Target, an alkyl hydroperoxide reductase subunit C/thiol-specific antioxidant domain-containing protein from Niastella yeongjuensis: MVIPSFKLLLVDSINYFDTRDIAKGKPFVIFYYRSNCPYSRALMDEIIKNMASFKNYQFIIATRSPFNQMKSFYTHFKLNKYKNFIAGLDIENVVPEYYNVKGVPFTAIFDNDKKLVCSFTGRIDGKVILNSINPYK

Starting binder, a 73-residue minibinder: GAPAGVPEPNSDEELIAIHVSVVMAREGIPYDEETAERYAEIGRKVFAQLSPAERARLTPDEFQRLFDEIRNR

Structure prediction before any mutation:
Amino acid sequence: MVIPSFKLLLVDSINYFDTRDIAKGKPFVIFYYRSNCPYSRALMDEIIKNMASFKNYQFIIATRSPFNQMKSFYTHFKLNKYKNFIAGLDIENVVPEYYNVKGVPFTAIFDNDKKLVCSFTGRIDGKVILNSINPYK
Amino acid sequence: GAPAGVPEPNSDEELIAIHVSVVMAREGIPYDEETAERYAEIGRKVFAQLSPAERARLTPDEFQRLFDEIRNR
Repeated sequence: MVIPSFKLLLVDSINYFDTRDIAKGKPFVIFYYRSNCPYSRALMDEIIKNMASFKNYQFIIATRSPFNQMKSFYTHFKLNKYKNFIAGLDIENVVPEYYNVKGVPFTAIFDNDKKLVCSFTGRIDGKVILNSINPYK
Repeated sequence: GAPAGVPEPNSDEELIAIHVSVVMAREGIPYDEETAERYAEIGRKVFAQLSPAERARLTPDEFQRLFDEIRNR
């Protein structure tokens, strides 16, 4: 299952990131959240605390919340510090509709060719993300 | 309570709130509930011109244009 084409409104409220611009050649993760969800916040916290393990993975950090709540989440977790993070507003609701998202956080893991490997609903151990892409590590 | 975080179709009011928050951000207005509600009144007029299908796929740029059009009347 290949990621659909869609755009995220970035935290500058002006520019968009188009998922067609995700480069092949490294795995990426869609992290879909709601700003006030404790489980979403706990998983983000774990990813950041283990960033040394995740630096080679592109993270698409998407939400459908009011822009101020997305910005608050972005600022709280200092997502601007991480070049492998792209955060934005999925205002067209593509992620939940395409992946039939049942709850948050939702984590979808894609291989080097943009093909879906697996997805998870709810809080998971960050090691699960790593094991899904590199099963021998 | 325990948040379940079930993604459901956004109601018109939720979509309006999301779009209005983008308008406010673009204008450099710090978020506050009173301003958001004033803008939501304009947002309801925008949605009143649209079908449910059009509302569901409305982009931030399209909302902004319609919003400004009503506001400038």

The target site includes hydrophobic Leu9, Pro66, Phe67 and Ile91, polar Ser13, Tyr16 and Arg64, and a loop around Lys102. All structures and binding outcomes here are computational predictions drawn from a modeled interface, not measurements. Each trial mutates the parent sequence, the best binder so far.

## Trial 1

Q: Binder Ile18 contacts target Arg64, Ser65, Pro66 and Ile91; binder Arg26, target Ser13 and Ile14; binder Tyr31, target Asn68. What follows from Ile18 to Tyr, Arg26 to Gln and Tyr31 to Arg?

A: The variant ranks far lower and is dropped. No reliable pose emerges, so the responsible mutation is unclear.

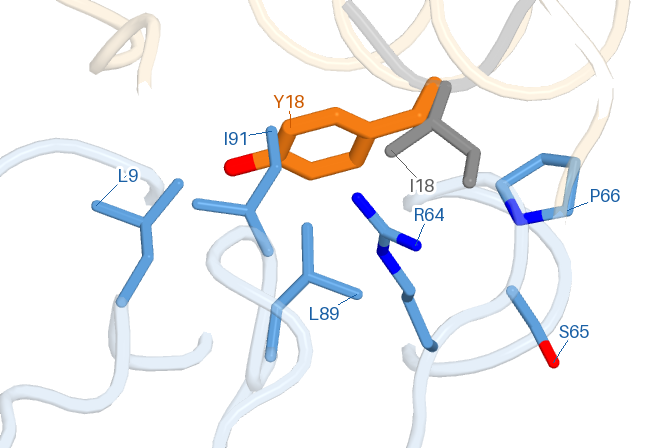
Ile18 to Tyr, overlaid on the parent pose near target Arg64, Pro66 and Ile91, with the old side chain gray, the new orange and target residues blue. Throughout, dashed lines are the polar contacts of just the one model drawn; the text counts only contacts that most of the models share.

## Trial 2

Q: Binder Ala25 rests on target Phe67, and binder Ala56 grazes target Arg64. How do Ala25 to Asp and Ala56 to Gly fare?

A: Computed binding is essentially level, so the parent stays. Asp25 adds a hydrogen bond to target Ser13 and a salt bridge to Lys71, while Gly56 loses touch. The cost of stripping water from a carboxylate may offset the new bonds.

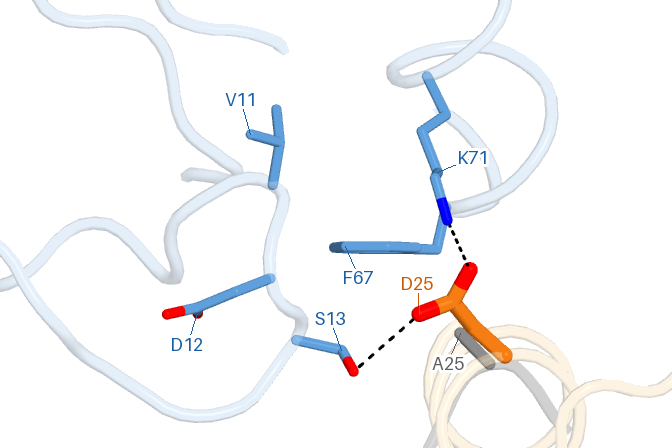
Ala25 to Asp, with target Ser13, Phe67 and Lys71.

## Trial 3

Q: With binder Ala25 on target Phe67 and binder Tyr31 on target Asn68, what comes of Ala25 to Asn and Tyr31 to Val?

A: The result is a predicted loss, and neither is kept. Asn25 hydrogen-bonds to target Ser13 and Lys71, and Val31 still meets Asn68. Valine may cover it less well than a ring, though neither mutation is isolated.

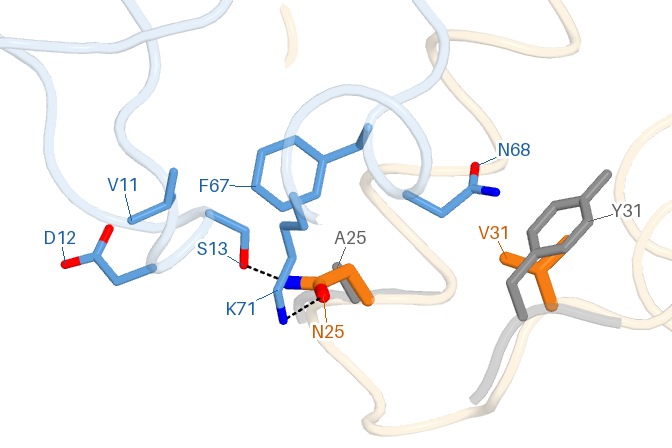
Ala25 to Asn and Tyr31 to Val, with target Ser13, Phe67, Asn68 and Lys71.

## Trial 4

Q: Binder Asn10 hydrogen-bonds to target Arg64, which binder Ile18 also touches. What about Asn10 to Ser and Ile18 to Tyr?

A: The calculation disfavors the pair, leaving the parent in place. Ser10 loses contact, and Tyr18 hydrogen-bonds to target Arg64 but leaves Pro66 and Ile91. The pose shifts and binder Val22 loses target Phe67, suggesting the ring is too bulky.

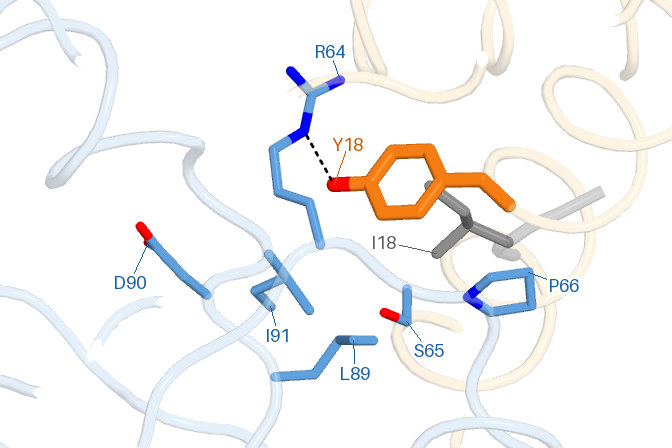
Ile18 to Tyr, with target Arg64, Ser65, Pro66 and Ile91.

## Trial 5

Q: Binder Thr59 brushes target Glu92, and binder Pro60 sits against target Leu9, Tyr16 and Ile91. How do Thr59 to Tyr and Pro60 to Arg compare?

A: They rank far lower and are discarded. The model cannot place the binder confidently; a long, charged side chain may suit proline's hydrophobic seat poorly.

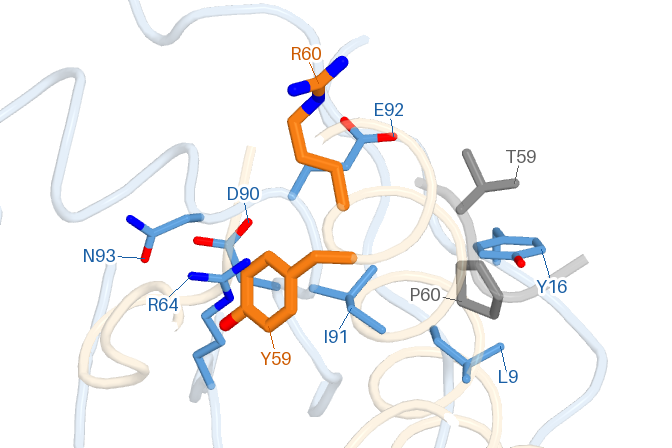
Thr59 to Tyr and Pro60 to Arg, overlaid on the parent pose near target Leu9, Tyr16, Ile91 and Glu92.

## Trial 6

Q: Binder Arg26 hydrogen-bonds to the target Ser13 backbone, while binder Thr59 and Pro60 lie by target Glu92 and Ile91. What do Arg26 to Leu, Thr59 to Lys and Pro60 to Trp do?

A: Computed binding goes down sharply, and the parent stands. The pose is uncertain, but leucine's side chain cannot donate that hydrogen bond, and tryptophan may crowd position 60.

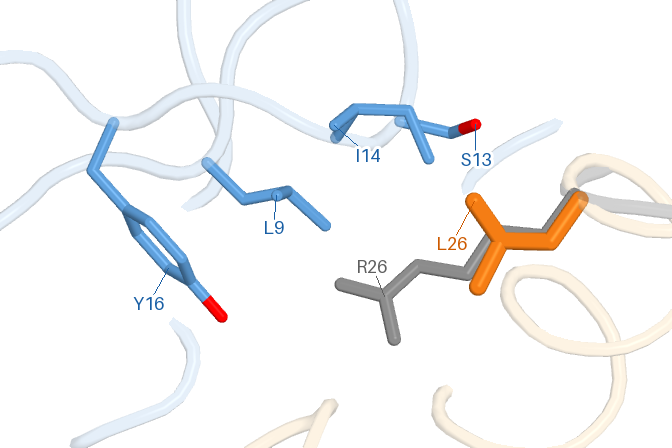
Arg26 to Leu, overlaid on the parent pose near target Ser13 and Ile14.

## Trial 7

Q: Binder Tyr31 leans on target Asn68, and binder Ala56 just reaches target Arg64. What follows from Tyr31 to Trp and Ala56 to Asn?

A: The variant ranks higher and becomes the parent sequence. Trp31 keeps the same partner, while Asn56 hydrogen-bonds to target Arg64 and Glu97. An amide, both donor and acceptor, plausibly suits these opposite charges, though the credit cannot be divided.

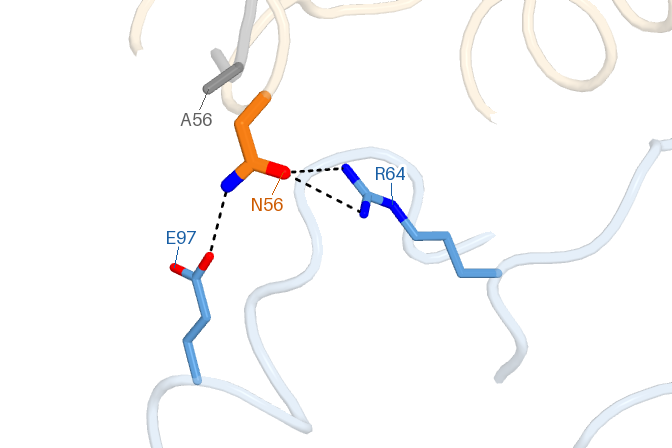
Ala56 to Asn, with target Arg64 and Glu97.

## Trial 8

Q: Binder Glu8 skims target Arg34, and binder Ala25 touches target Phe67. How do Glu8 to Tyr and Ala25 to Ser fare?

A: A large predicted loss rules them out. Tyr8 reaches target Asn93 and Pro96, and Ser25 hydrogen-bonds to target Ser13. However, binder Pro7 leaves target Lys102 and Gly103, so disturbing the N-terminal loop may outweigh these additions.

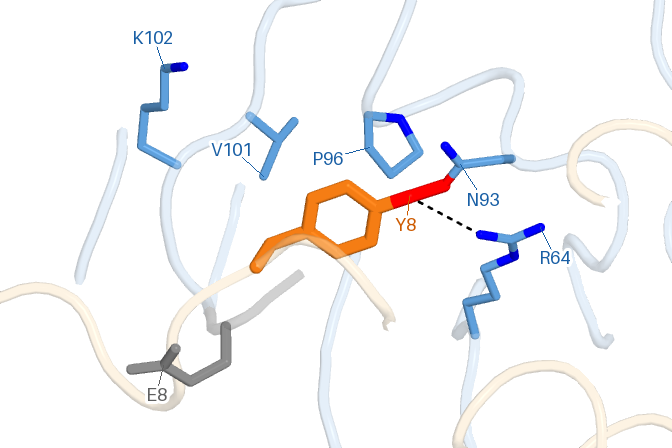
Glu8 to Tyr, with target Asn93, Pro96 and Lys102.

## Trial 9

Q: Binder Leu15 lies against target Arg64, and binder Ala25 against target Phe67. What comes of Leu15 to His and Ala25 to Val?

A: This variant is far inferior by the score and is set aside. The binder docks differently, with His15 making no lasting contact and Val25 on target Leu9 and Ile91. Branched valine may fit the original position poorly.

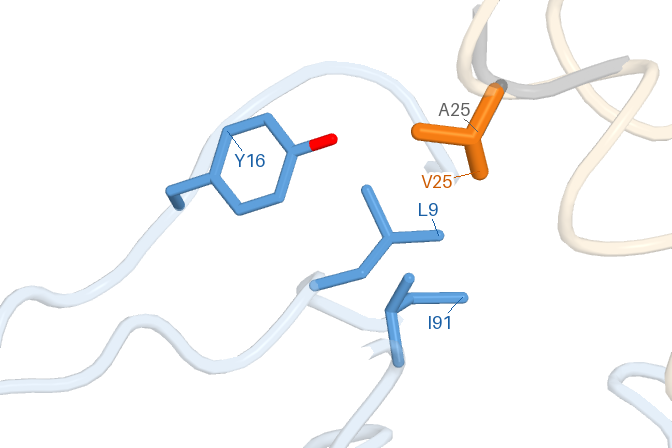
Ala25 to Val, with the parent overlaid on the new pose near target Leu9 and Ile91.

## Trial 10

Q: Binder His19 touches target Ile91; binder Val22, target Leu9 and Phe67; and binder Asp61 hydrogen-bonds to target Tyr16. What about His19 to Met, Val22 to Ile and Asp61 to Glu?

A: Computed binding goes up, and all three enter the parent sequence. Ile22 additionally reaches target Leu89, Met19 only grazes Ile91, and Glu61 keeps the Tyr16 bond. Fuller hydrophobic packing may explain the gain, which comes despite binder Asn56 losing its bonds to target Arg64.

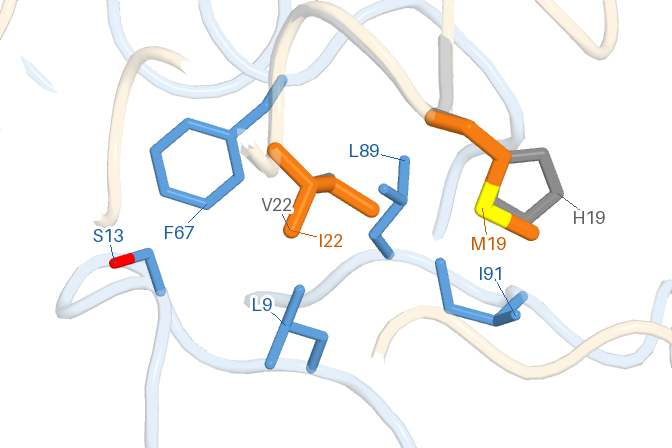
Val22 to Ile and His19 to Met, with target Leu9, Phe67, Leu89 and Ile91.

## Trial 11

Q: Binder Pro3 touches target Tyr39 and shares a backbone hydrogen bond with Arg123; binder Ala17 brushes target Pro66. What do Pro3 to Trp and Ala17 to Pro do?

A: The calculation favors them, and both are carried forward. Trp3 spreads over target Lys102, Gly103, Thr121 and Gly122, while Pro17 settles against target Pro66. Either ring could help by burying more surface.

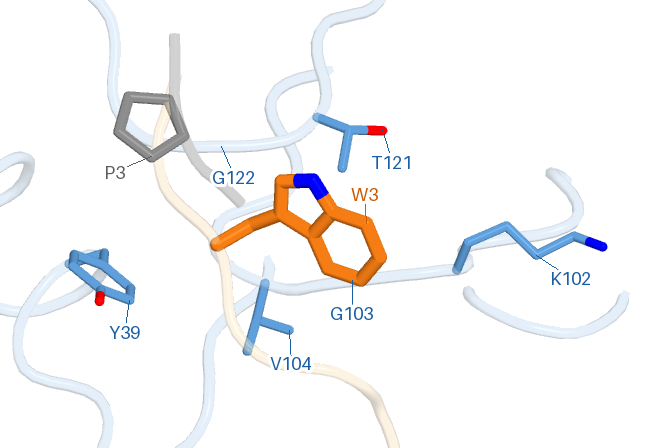
Pro3 to Trp, with the parent overlaid on the new pose near target Lys102, Gly103, Thr121 and Gly122.

## Trial 12

Q: Binder Trp3, Met19 and Glu61 meet the target around Gly103, Ile91 and Tyr16, respectively. How do the reversions Trp3 to Pro, Met19 to His and Glu61 to Asp compare?

A: The ranking hardly moves, and the parent is retained. All three lose contact as the pose shifts, while binder Asn10 and Glu14 engage target Arg64, perhaps compensating. The retained binder Pro17 and Ile22 may matter more to the earlier gains.

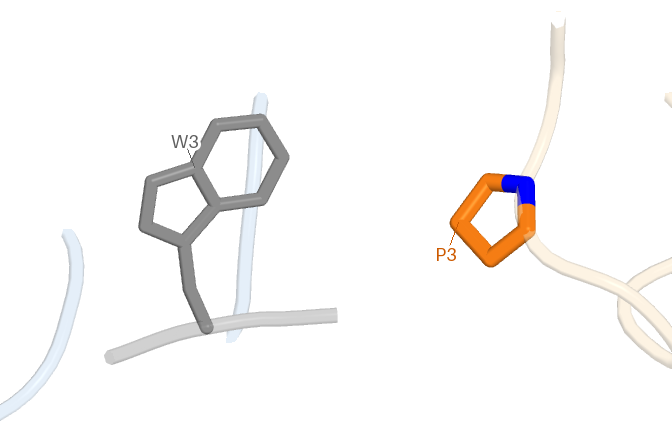
Trp3 to Pro, with the parent overlaid on the new pose and no target residue close enough to draw.

## Trial 13

Q: Binder Met19 grazes target Ile91, and binder Trp31 contacts target Asn68. What follows from Met19 to His and Trp31 to Tyr?

A: The calculation shows no clear preference, so the parent stays. His19 makes no stable contact, and Tyr31 still touches target Asn68. Either aromatic ring appears to serve.

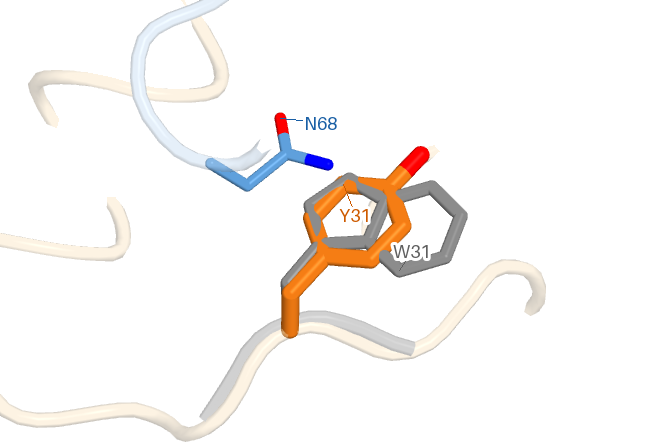
Trp31 to Tyr, with target Asn68.

## Trial 14

Q: Binder Val6 contacts target Lys102 and Gly103, while binder Arg26 lies along target Ser13 and Ile14. How do Val6 to Trp and Arg26 to Asn fare?

A: They rank lower and are not adopted. Trp6 moves to target Arg34 and Val104, apparently unsettling neighboring loop contacts. Asn26 hydrogen-bonds to target Ser13 but seems too short to reproduce arginine's packing.

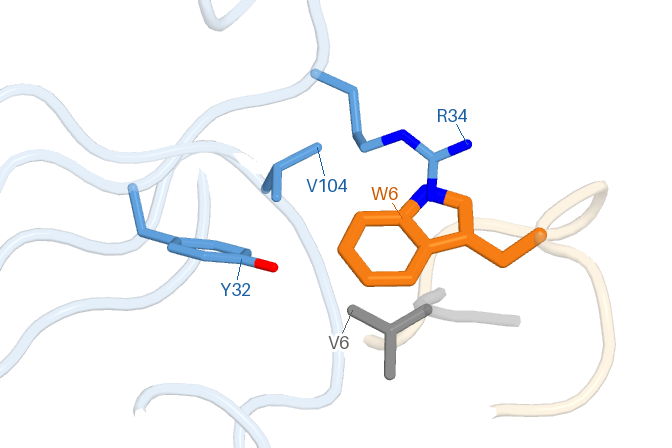
Val6 to Trp, with the parent overlaid on the new pose near target Arg34 and Val104.

## Trial 15

Q: Binder Met19 and Pro60 adjoin target Ile91, and binder Glu61 hydrogen-bonds to target Tyr16. What comes of Met19 to Phe, Pro60 to Lys and Glu61 to Tyr?

A: Computed binding goes down, so the parent remains. In a shifted pose, Lys60 lies on target Tyr16, while Phe19 and Tyr61 find no steady partner. Losing proline's compact fit and the hydrogen bond may both contribute.

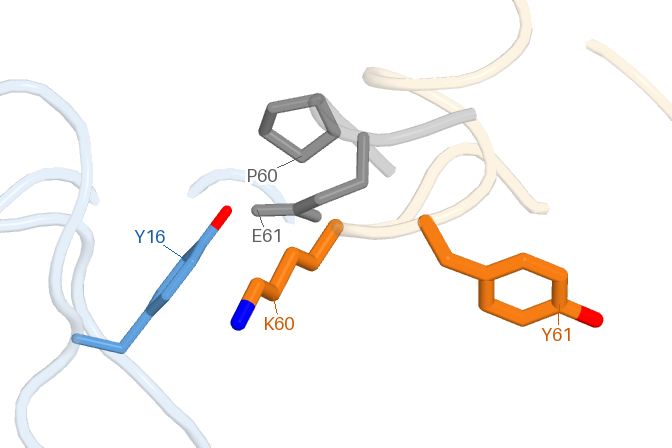
Pro60 to Lys and Glu61 to Tyr, with the parent overlaid on the new pose near target Tyr16.

## Trial 16

Q: Binder Gly1 skims target Thr121 through Arg123, binder Ile18 contacts target Arg64, and binder Ser21 hydrogen-bonds to the target Phe67 backbone. What about Gly1 to Glu, Ile18 to Val and Ser21 to Lys?

A: The predicted loss is large, and none is kept. No trustworthy pose results, though lysine may not fit where serine nestles against the target backbone.

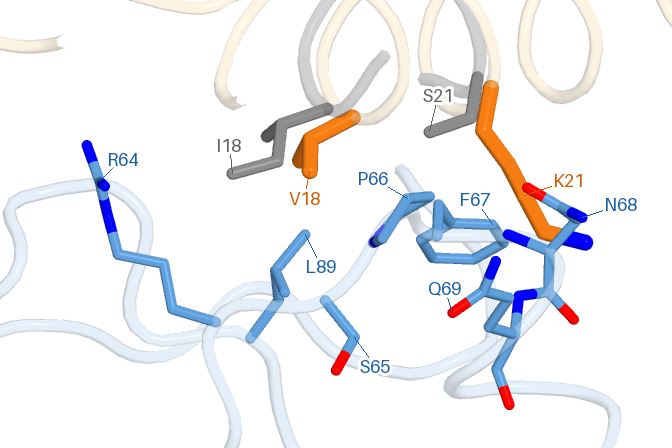
Ile18 to Val and Ser21 to Lys, overlaid on the parent pose near target Arg64, Pro66 and Phe67.

## Trial 17

Q: Binder Pro17 rests on target Pro66, and binder Glu61 hydrogen-bonds to target Tyr16. What do Pro17 to Tyr and Glu61 to Met do?

A: The pair is inferior by the score and is dropped. The pose shifts, and neither new residue holds a contact. Tyrosine may be oversized, and methionine is a poor hydrogen-bond acceptor.

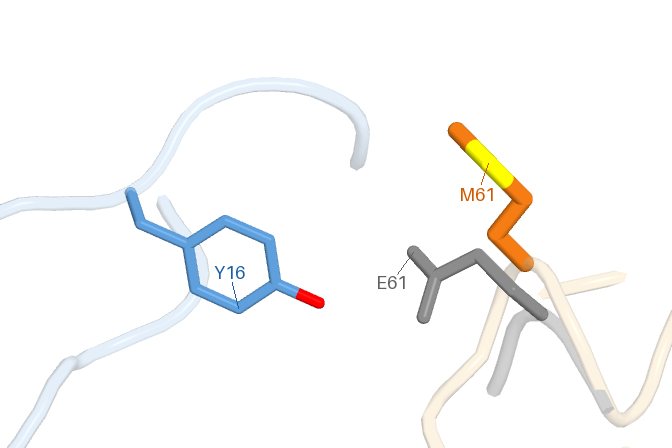
Glu61 to Met, with target Tyr16.

## Trial 18

Q: Binder Ala25 touches target Phe67, and binder Arg26 hydrogen-bonds to target Ser13. How do Ala25 to Arg and Arg26 to Phe compare?

A: The calculation strongly disfavors them, and the parent holds. Without a dependable pose, crowding at position 25 and the missing donor at 26 are only possible explanations.

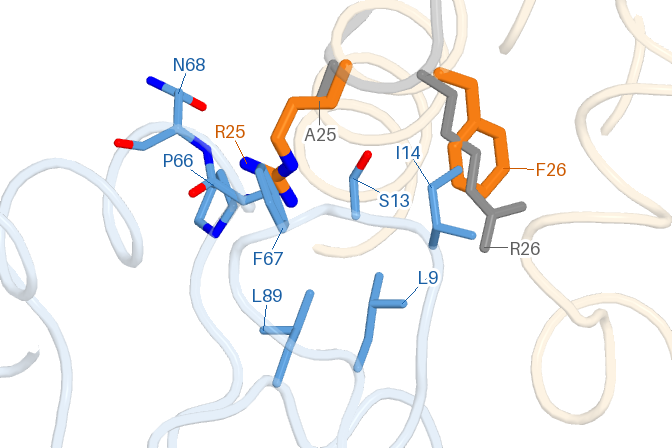
Ala25 to Arg and Arg26 to Phe, overlaid on the parent pose near target Ser13, Ile14 and Phe67.

## Trial 19

Q: Binder Pro9's backbone hydrogen-bonds to target Arg64, which binder Leu15 brushes; binder Ile22 contacts target Leu9, Phe67, Leu89 and Ile91. What follows from Pro9 to Thr, Leu15 to Val and Ile22 to Leu?

A: The variant ranks far lower and is discarded. Thr9 loses contact, Val15 still grazes target Arg64, and Leu22 trades target Leu89 and Ile91 for Ser13. Side-chain shape may matter at 22, although the lost hydrogen bond could also contribute.

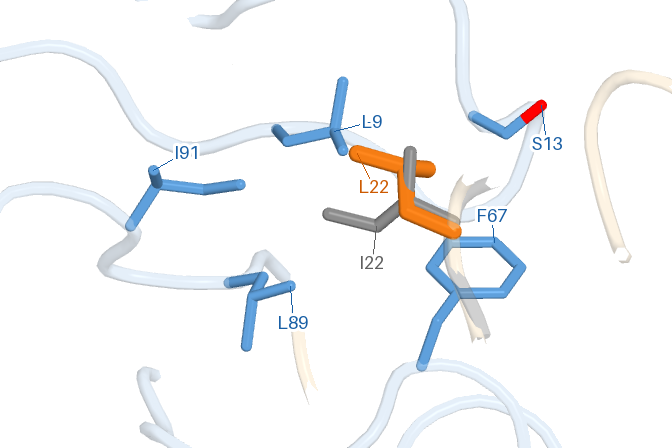
Ile22 to Leu, with target Leu9, Ser13, Phe67, Leu89 and Ile91.

## What the target wants

The best design comes from trial 11 and ranks far higher than the start: GAWAGVPEPNSDEELIPIMVSIVMAREGIPWDEETAERYAEIGRKVFAQLSPAERNRLTPEEFQRLFDEIRNR

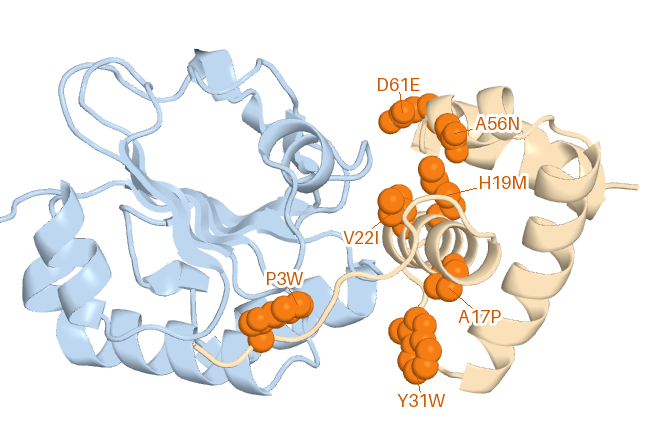
The final complex, with the target pale blue, the binder pale orange and side chains changed from the start as orange spheres.

The predictions favor a closely fitted first helix. Binder Ile22 fills the target's Leu9, Phe67, Leu89 and Ile91 patch, flanked by binder Pro17 on target Pro66 and binder Ile18 on target Arg64. Small binder Ser21 and Ala25 suit target Phe67, although Asp25 appears tolerated. Binder Arg26 supplies both reach and a donor for the target Ser13 backbone.

At the edges, the calculations prefer an aromatic at binder position 31, compact Pro60 against target Ile91, and an acid at 61 near target Tyr16. The binder's N-terminal loop adds backbone hydrogen bonds and packing around target Lys102 through Val104, though binder Trp3 and Met19 seem replaceable.

Variants with bulky replacements at binder positions 6, 17, 18, 21, 25 or 60, or without Arg26, are all disfavored, so the predictions argue against such changes. Since every trial combines mutations, these position-by-position preferences remain inferences.